Side-chain swaps in a minibinder against a DUF4442 protein

The target was a DUF4442 domain-containing protein from Pseudomonadota: MSSFLAPYNRLRGIPFGRRLFSLGVGWRAPYFASIRPYVAEYRSGYAEVRIADRRAVRNHIGTVHAIALCNLAELCAGLVVDSLMPAQLRWIPQGMTVKYLRKASGTLTGKCHLDPSAVREGSVILPVQVFNAAGELVFEAAIDFYVSQRK

The starting design was a 76-residue minibinder: GDEEIAALYVEVASAALKDLKKDKGLPDSVKDDDIPISDMEFIAFVQKVLDRKGIKISAVDFLALFKDALQNLANQ

A model of the two together, with the target as the first chain:
């Protein structure tokens, strides 16, 4: 049914449960593992994911790569949309618009919220904001998901 | 079985958390959620506990066994 929320809730009561869940995201969806995400908060309609500023996610100038930020944003939005989809609906990403607002360095936190009332068939836009350790907004995305009936 | 593997994980992970708090000088009240650690630090502390218990398996393999056990239990 829901791929991620129920396992997350089950793991929350276990020592290092969020760490295990985050590793499991990478095992199930390997491309997301490239940014080594830590799912710090996850509930219906909300996700918060952190990544470390590692050499493997940096561009040649020493800041976090724009595509790593897009990866982080897509993971946040995917978790949120998955948490809200009833069994009869499916979703697929169909677009992403991004803005690079500030140099992205240090630990980065992606946050995504969607009100359950926004869930409908057709286009559903999920906003994602990424913040640095000082709480400054460094990146934002609007991720467009196409929601349809399962066949 | 799968329940025994899950119980062992809780025991090992709880011991690893205790070791981690001692290593970082943190009070017992601090939750694992509030401790910034890397995946590699987590694996290292799990390995220390496995070694201390005389369990001759790598932490990575142990975590994979738990992942499989948890998935099997969830599919019931």
């Amino acid at each position: 049914m829901s791929s991620f929320l129920a396992p997350y809730n089950r793991l929350r009561g276990i020592p290092f449960g969020r760490r295990l869940f985050s590793l499991g995201v990478g095992w199930r969806a390997p491309y997301f593992a490239s940014i080594r995400p830590y799912v710090a908060e996850y509930r219906s309609g909300y996700a918060e994911v952190r990544i470390a500023d590692r050499r493997a996610v940096r561009n040649h100038i020493g800041t976090v790569h724009a595509i790593a930020l897009c990866n982080l944003a897509e993971l946040c939005a995917g978790l949120v949309v998955d948490s809200l989809m009833p069994a009869q609906l499916r979703w697929i990403p169909q677009g992403m618009t991004v803005k690079y607002l500030r140099k992205a360095s240090g630990t980065l936190t992606g946050k995504c919220h969607l009100d359950p009332s926004a869930v409908r068939e057709g286009s559903v836009i999920l906003p994602v904001q990424v913040f640095n350790a000082a709480g400054e907004l460094v990146f934002e995305a609007a991720i467009d998901f196409y929601v349809s009936q399962r066949k | 079985g799968d329940e025994e593997i899950a119980a062992l994980y809780v025991e090992v992970a709880s011991a690893a958390l205790k070791d981690l708090k001692k290593d970082k000088g943190l009070p017992d009240s601090v939750k694992d959620d509030d401790i910034p650690i890397s995946d590699m630090e987590f694996i290292a502390f799990v390995q220390k506990v496995l070694d201390r218990k005389g369990i001759k398996i790598s932490a990575v393999d142990f975590l994979a066994l738990f992942k499989d056990a948890l998935q099997n239990l969830a599919n019931q």

The site lay near the target's N-terminus, where the hydrophobic Leu11, Ile14, Pro15, Phe16, Leu20, Leu23 and Trp27 sat among several arginines. The binder's first helix and the loop after it met the target loop around Phe16, its second helix met Arg19 and Leu23, and its third lay along Arg10, Leu11, Leu20 and Trp27. All structures and binding effects were computed rather than measured, with a model scoring each interface. Swaps always refer to binder residues.

The first mutant, Leu17→Tyr, was a poorer predicted binder than the start. Leu17, in the first helix, had rested against target Phe16, and with tyrosine the binder could not be placed reliably. The larger ring may not have fitted, but there were no dependable contacts to confirm this.

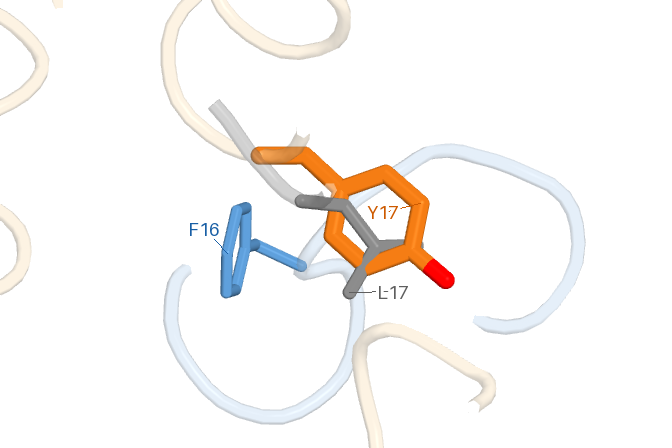
Leu17→Tyr beside target Phe16, with the old side chain in gray, the new one in orange and the target in blue. Throughout, dashed lines are the polar contacts of just the one model drawn; the description keeps to bonds found in a majority of the models.

Together, Asp32→Asn and Leu63→Lys were expected to hurt. Asp32, in the loop, had touched target Pro15 and Phe16 and hydrogen-bonded to the Phe16 backbone, while Leu63, in the third helix, had met target Leu20. The mutant's pose was uncertain, and either the altered loop chemistry or a charge against a hydrophobic surface could have been responsible.

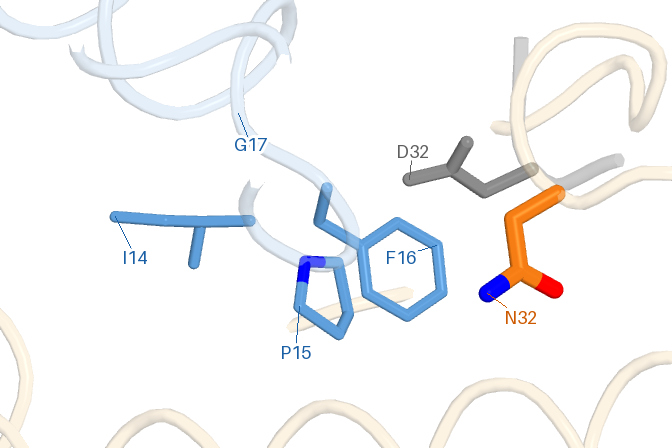
Asp32→Asn near target Ile14, Pro15, Phe16 and Gly17, with the mutant overlaid on the earlier pose.

Ser38→Thr made no appreciable difference to the score. Both side chains only grazed target Arg19 from this loop position, so the added methyl group apparently had little to act on. The start remained the running best.

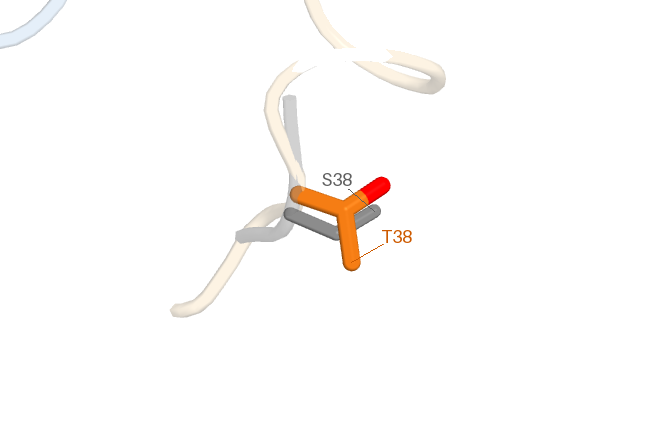
Ser38→Thr, with no target residue near enough to be drawn.

Lys67→Phe gave a far better predicted binder and became the running best. From the third helix, lysine had reached only target Trp27. Phenylalanine kept that contact and added Leu11, Phe21, Gly24 and Arg28, suggesting that its ring filled a largely hydrophobic hollow over the glycine. Removing a positive charge near Arg28 may also have helped. Elsewhere, binder Ala64 now met target Trp27, and binder Ala74 met Pro7.

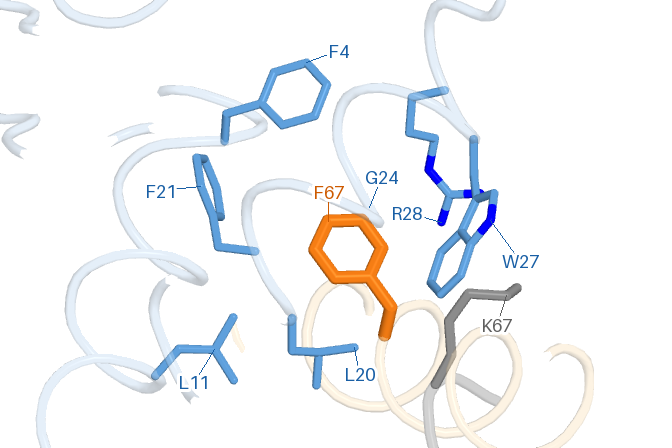
Lys67→Phe among target Leu11, Phe21, Gly24, Trp27 and Arg28.

The Tyr9→Phe mutant was inferior by the score. In the first helix, tyrosine had lain against target Ile14 and Leu20 and hydrogen-bonded to the backbone of Pro15. Phenylalanine kept only Leu20. The hydroxyl probably both supplied a polar anchor and held the ring in place.

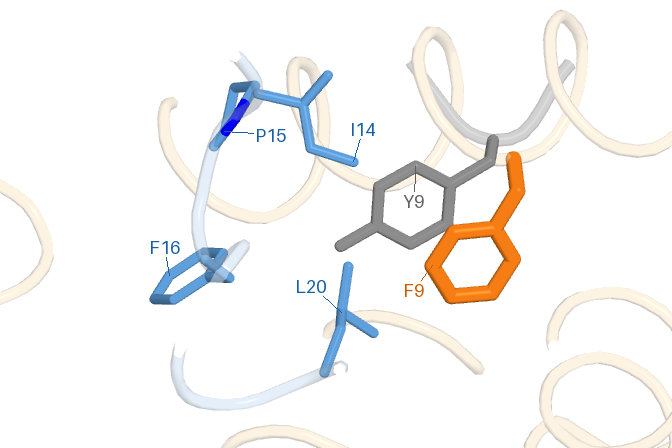
Tyr9→Phe beside target Ile14, Pro15, Phe16 and Leu20.

Combining Leu63→Gln with Phe67→Met produced a far poorer predicted binder. Gln63 still touched target Leu20, though with a more polar side chain, and Met67 retained only Gly24 of the target residues that had surrounded the ring. Emptying the hollow was a plausible cause, but the two effects could not be separated.

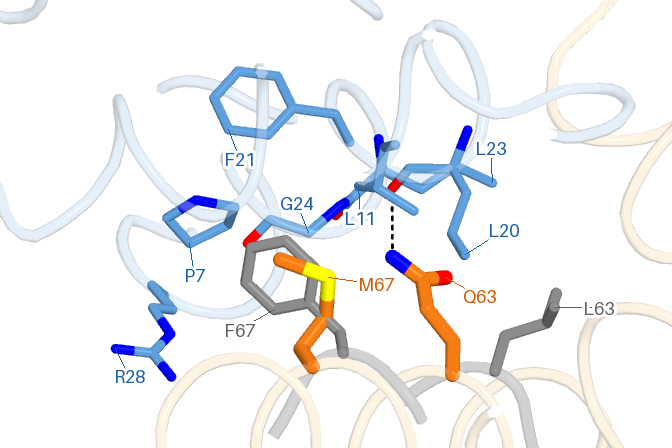
Phe67→Met and Leu63→Gln near target Leu11, Leu20, Phe21 and Gly24.

Tyr9→Val with Asp39→Met was expected to hurt. The short valine had no lasting contact with the target. In the second helix, methionine gave up the aspartate's salt bridge to target Arg19, while keeping Leu23 and reaching Trp27. The binder also shifted on the site, perhaps because both polar anchors had gone at once.

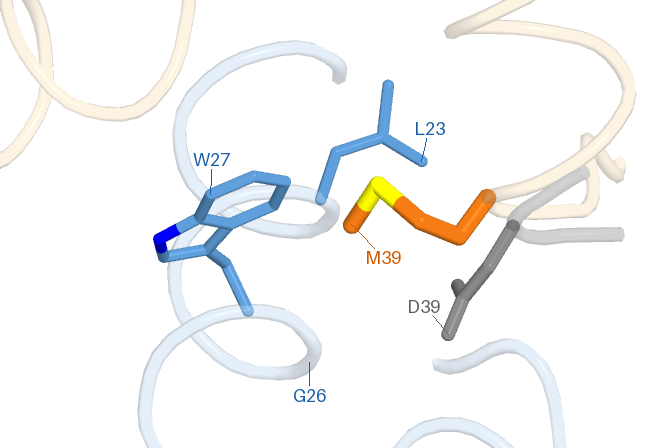
Asp39→Met near target Leu23, Gly26 and Trp27, with the old binder overlaid on the new pose.

By the score, Phe67→Asn was inferior to the running best. The small polar amide touched only target Trp27, as lysine had, and binder Ala74 lost target Pro7. This single swap supported the inference that the hollow favored a large ring.

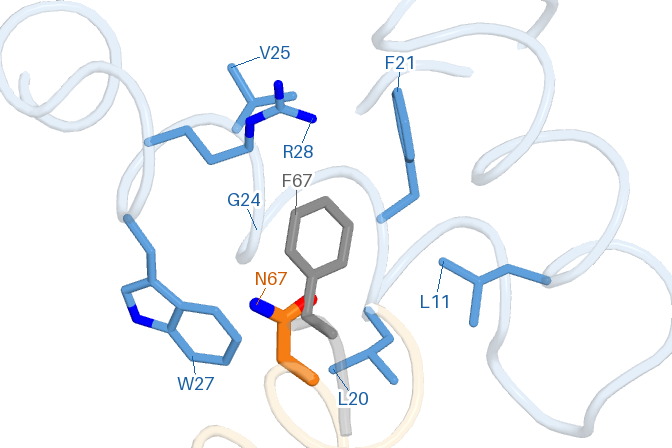
Phe67→Asn among target Leu11, Phe21, Gly24, Trp27 and Arg28.

Asp33→Tyr and Leu70→Phe were together expected to help greatly, and both joined Phe67 in the running best. In the loop, Tyr33 lay against target Arg18 without the aspartate's salt bridge. In the third helix, Phe70 met the same target residues as leucine had: Pro7, Arg10 and Leu11. Broad rings can cover arginine and hydrophobic side chains well, but the contacts did not explain the size of the gain, and neither swap could be credited alone.

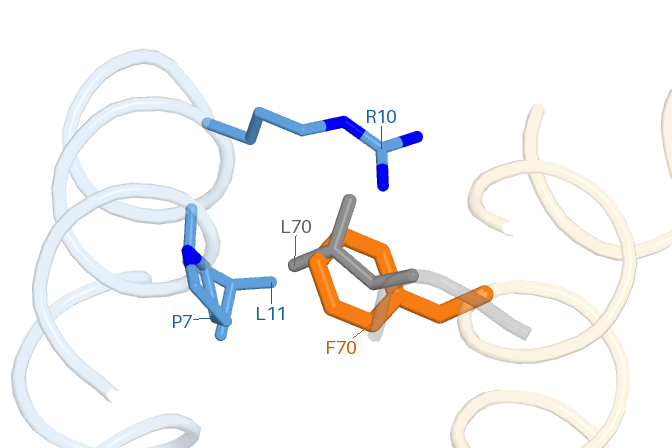
Leu70→Phe beside target Pro7, Arg10 and Leu11.

The mutant carrying Leu17→Ile and Tyr33→Gln was a poorer predicted binder. Ile17 kept target Phe16 and added Pro15, while Gln33 kept target Arg18 and gained a backbone hydrogen bond to Tyr38. These contacts did not account for the decline. Loss of the ring or isoleucine's weaker preference for helices might have contributed.

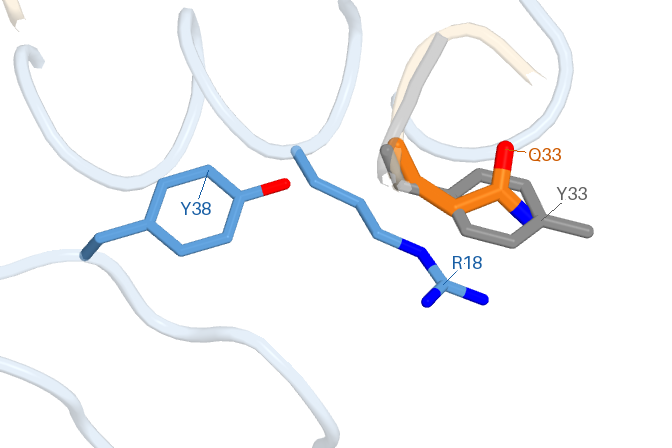
Tyr33→Gln beside target Arg18 and Tyr38.

Gln71→Glu left predicted binding about the same and was not kept. Glutamine had made no consistent contact from this third-helix position, and glutamate merely brushed target Arg28. The opposite charges formed no salt bridge.

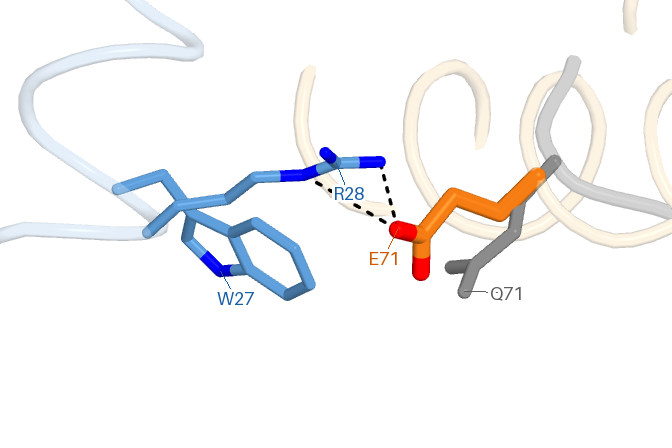
Gln71→Glu near target Trp27 and Arg28.

Ala13→Glu paired with Asp39→Arg was far inferior by the score, and no trustworthy pose emerged. The small Ala13, in the first helix, had sat against target Pro15, and Asp39 had paired with target Arg19. Crowding at the proline and repulsion between arginines were both reasonable suspects.

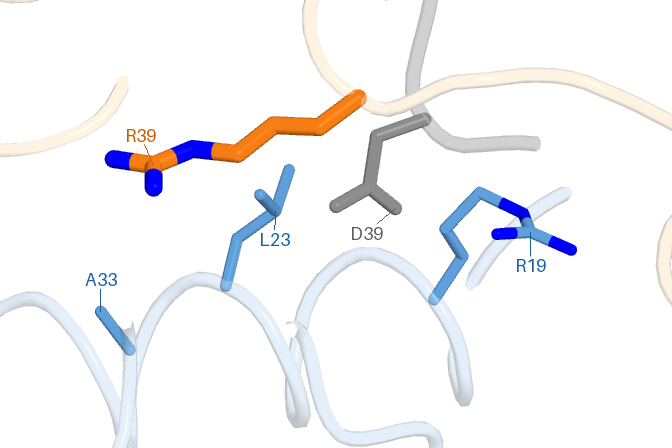
Asp39→Arg near target Arg19, Leu23 and Ala33.

Phe66→Ser was expected to help and was carried into the running best. This third-helix phenylalanine had contacted target Leu11, Ile14 and Leu20, whereas serine scarcely reached Leu20. However, binder Tyr9 gained a hydrogen bond to the target's Phe16 backbone, and binder Leu63 and Ala64 regained target Leu20 and Trp27, respectively. Binder Phe42 lost Leu20, and Phe70 lost Pro7. Removing a ring close to Phe67 and Phe70 may have let the interface settle, though the contacts alone left the cause unclear.

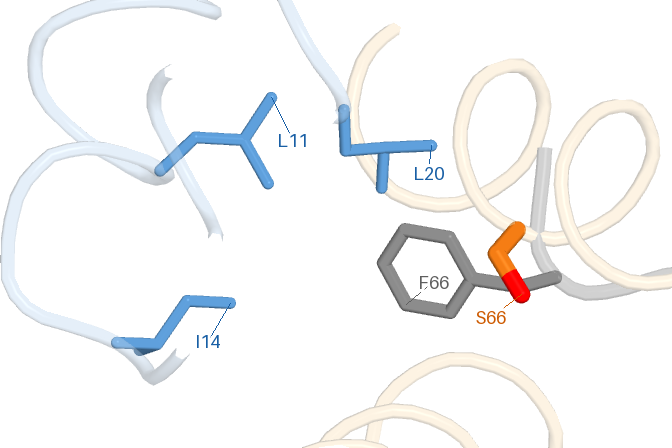
Phe66→Ser beside target Leu11, Ile14 and Leu20.

With Phe67→Trp, the score was essentially unchanged, so phenylalanine stayed. Tryptophan occupied the same hollow, trading target Leu20 for Pro7, while binder Asp68 lost its salt bridge to target Arg28. The site seemed to accept either aromatic side chain without rewarding the extra bulk.

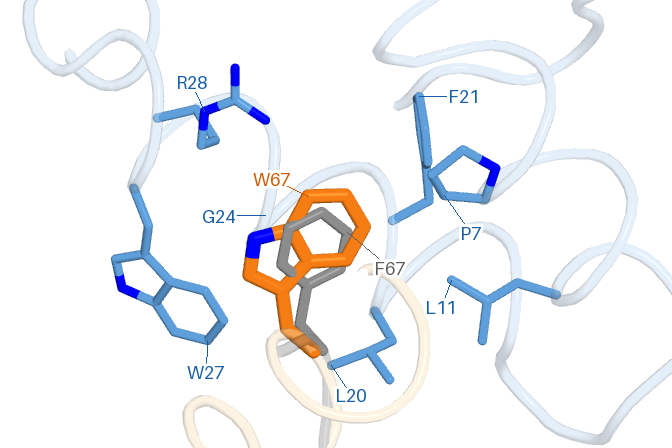
Phe67→Trp among target Pro7, Leu11, Phe21, Gly24, Trp27 and Arg28.

Asp68→Tyr was expected neither to help nor to hurt, and was set aside. It replaced the third helix's salt bridge to target Arg28 with packing against Trp27 and Arg28, apparently an even exchange.

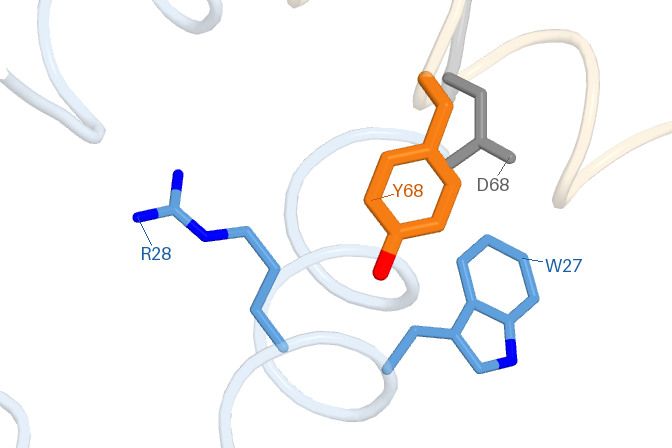
Asp68→Tyr beside target Trp27 and Arg28.

Leu17→Pro and Ile37→Leu together made a poorer predicted binder. Pro17 no longer held target Phe16. In the loop, Leu37 kept Phe16 and its backbone hydrogen bond to target Arg19, but lost its packing against that arginine. Binder Asp32 and Tyr33 also came away from target Phe16 and Arg18. Proline may have distorted the first helix and the adjoining loop, although its effect was not isolated.

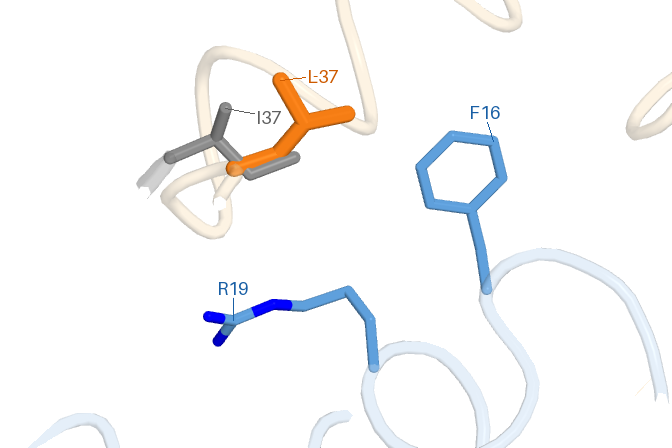
Ile37→Leu beside target Phe16 and Arg19.

The Asn75→Leu mutant scored about level with the running best and was not adopted. Near the end of the third helix, asparagine had skimmed target Met1, Ser2 and Ser3. Leucine made firmer contact with Ser3, but this probably flexible terminus seemed to offer little.

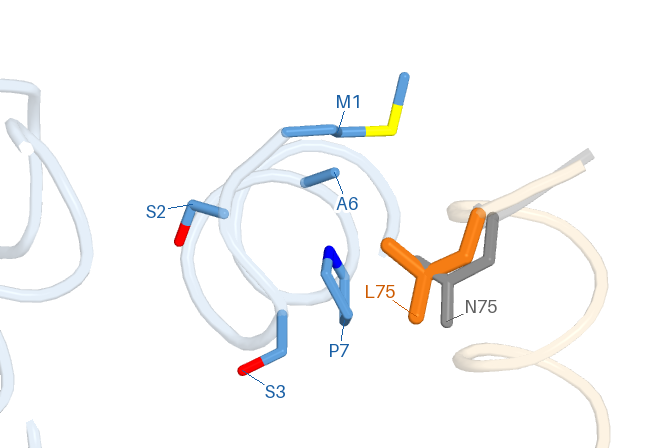
Asn75→Leu near target Met1, Ser2, Ser3, Ala6 and Pro7.

Leu17→Glu with Ala64→Lys had little net effect on predicted binding, and neither swap was kept. Glu17 still lay against target Phe16, and Lys64 against target Trp27. Their methylene groups may have preserved the packing while the charged tips faced solvent.

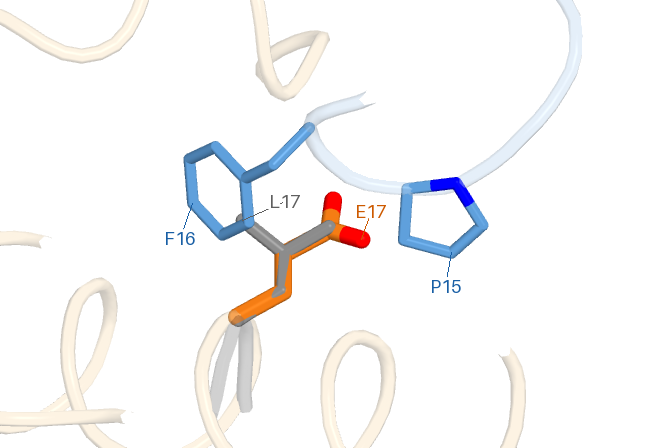
Leu17→Glu beside target Pro15 and Phe16.

The best design overall carried Asp33→Tyr, Phe66→Ser, Lys67→Phe and Leu70→Phe. It was a far better predicted binder than the start, with a confidently modelled interface.

Its sequence was: GDEEIAALYVEVASAALKDLKKDKGLPDSVKDYDIPISDMEFIAFVQKVLDRKGIKISAVDFLALSFDAFQNLANQ

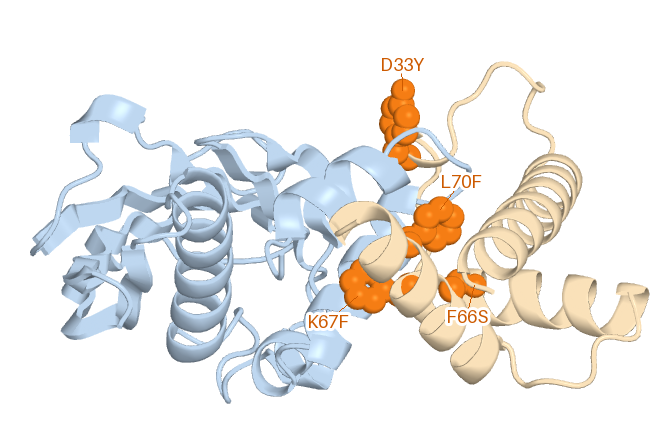
The whole final complex, with the target in pale blue, the binder in pale orange and the side chains changed from the start as orange spheres.

The predictions most clearly favored an aromatic side chain at binder position 67, over target Gly24 and between Leu11, Phe21, Trp27 and Arg28. Phenylalanine and tryptophan served about equally. They also favored Tyr33 and Phe70 as a pair, facing target Arg18 and the patch around Arg10 and Leu11, and in that setting serine rather than phenylalanine at 66. Tyr9 was preferred with its hydroxyl, which bonded to the target loop's backbone. Binder Ala13, Asp32 and Ile37 around that loop, Asp39 opposite target Arg19, and Leu63 against target Leu20 looked worth keeping, though each was changed only alongside another swap. Binder Leu20 and Phe42 also lined target Phe16 but were never varied.

The predictions disfavored lysine or asparagine at 67, phenylalanine at 9 and tyrosine at 17, along with the double mutants that put proline in the first helix or removed the acid at 39. The swaps tried at 38, 64, 68, 71 and 75 appeared to be tolerated without gain. Although the site was rich in arginine, no mutant with an added acid was predicted to bind better. The modelled preference was for well-placed rings on the target's hydrophobic face, supported by hydrogen bonds to its exposed backbone.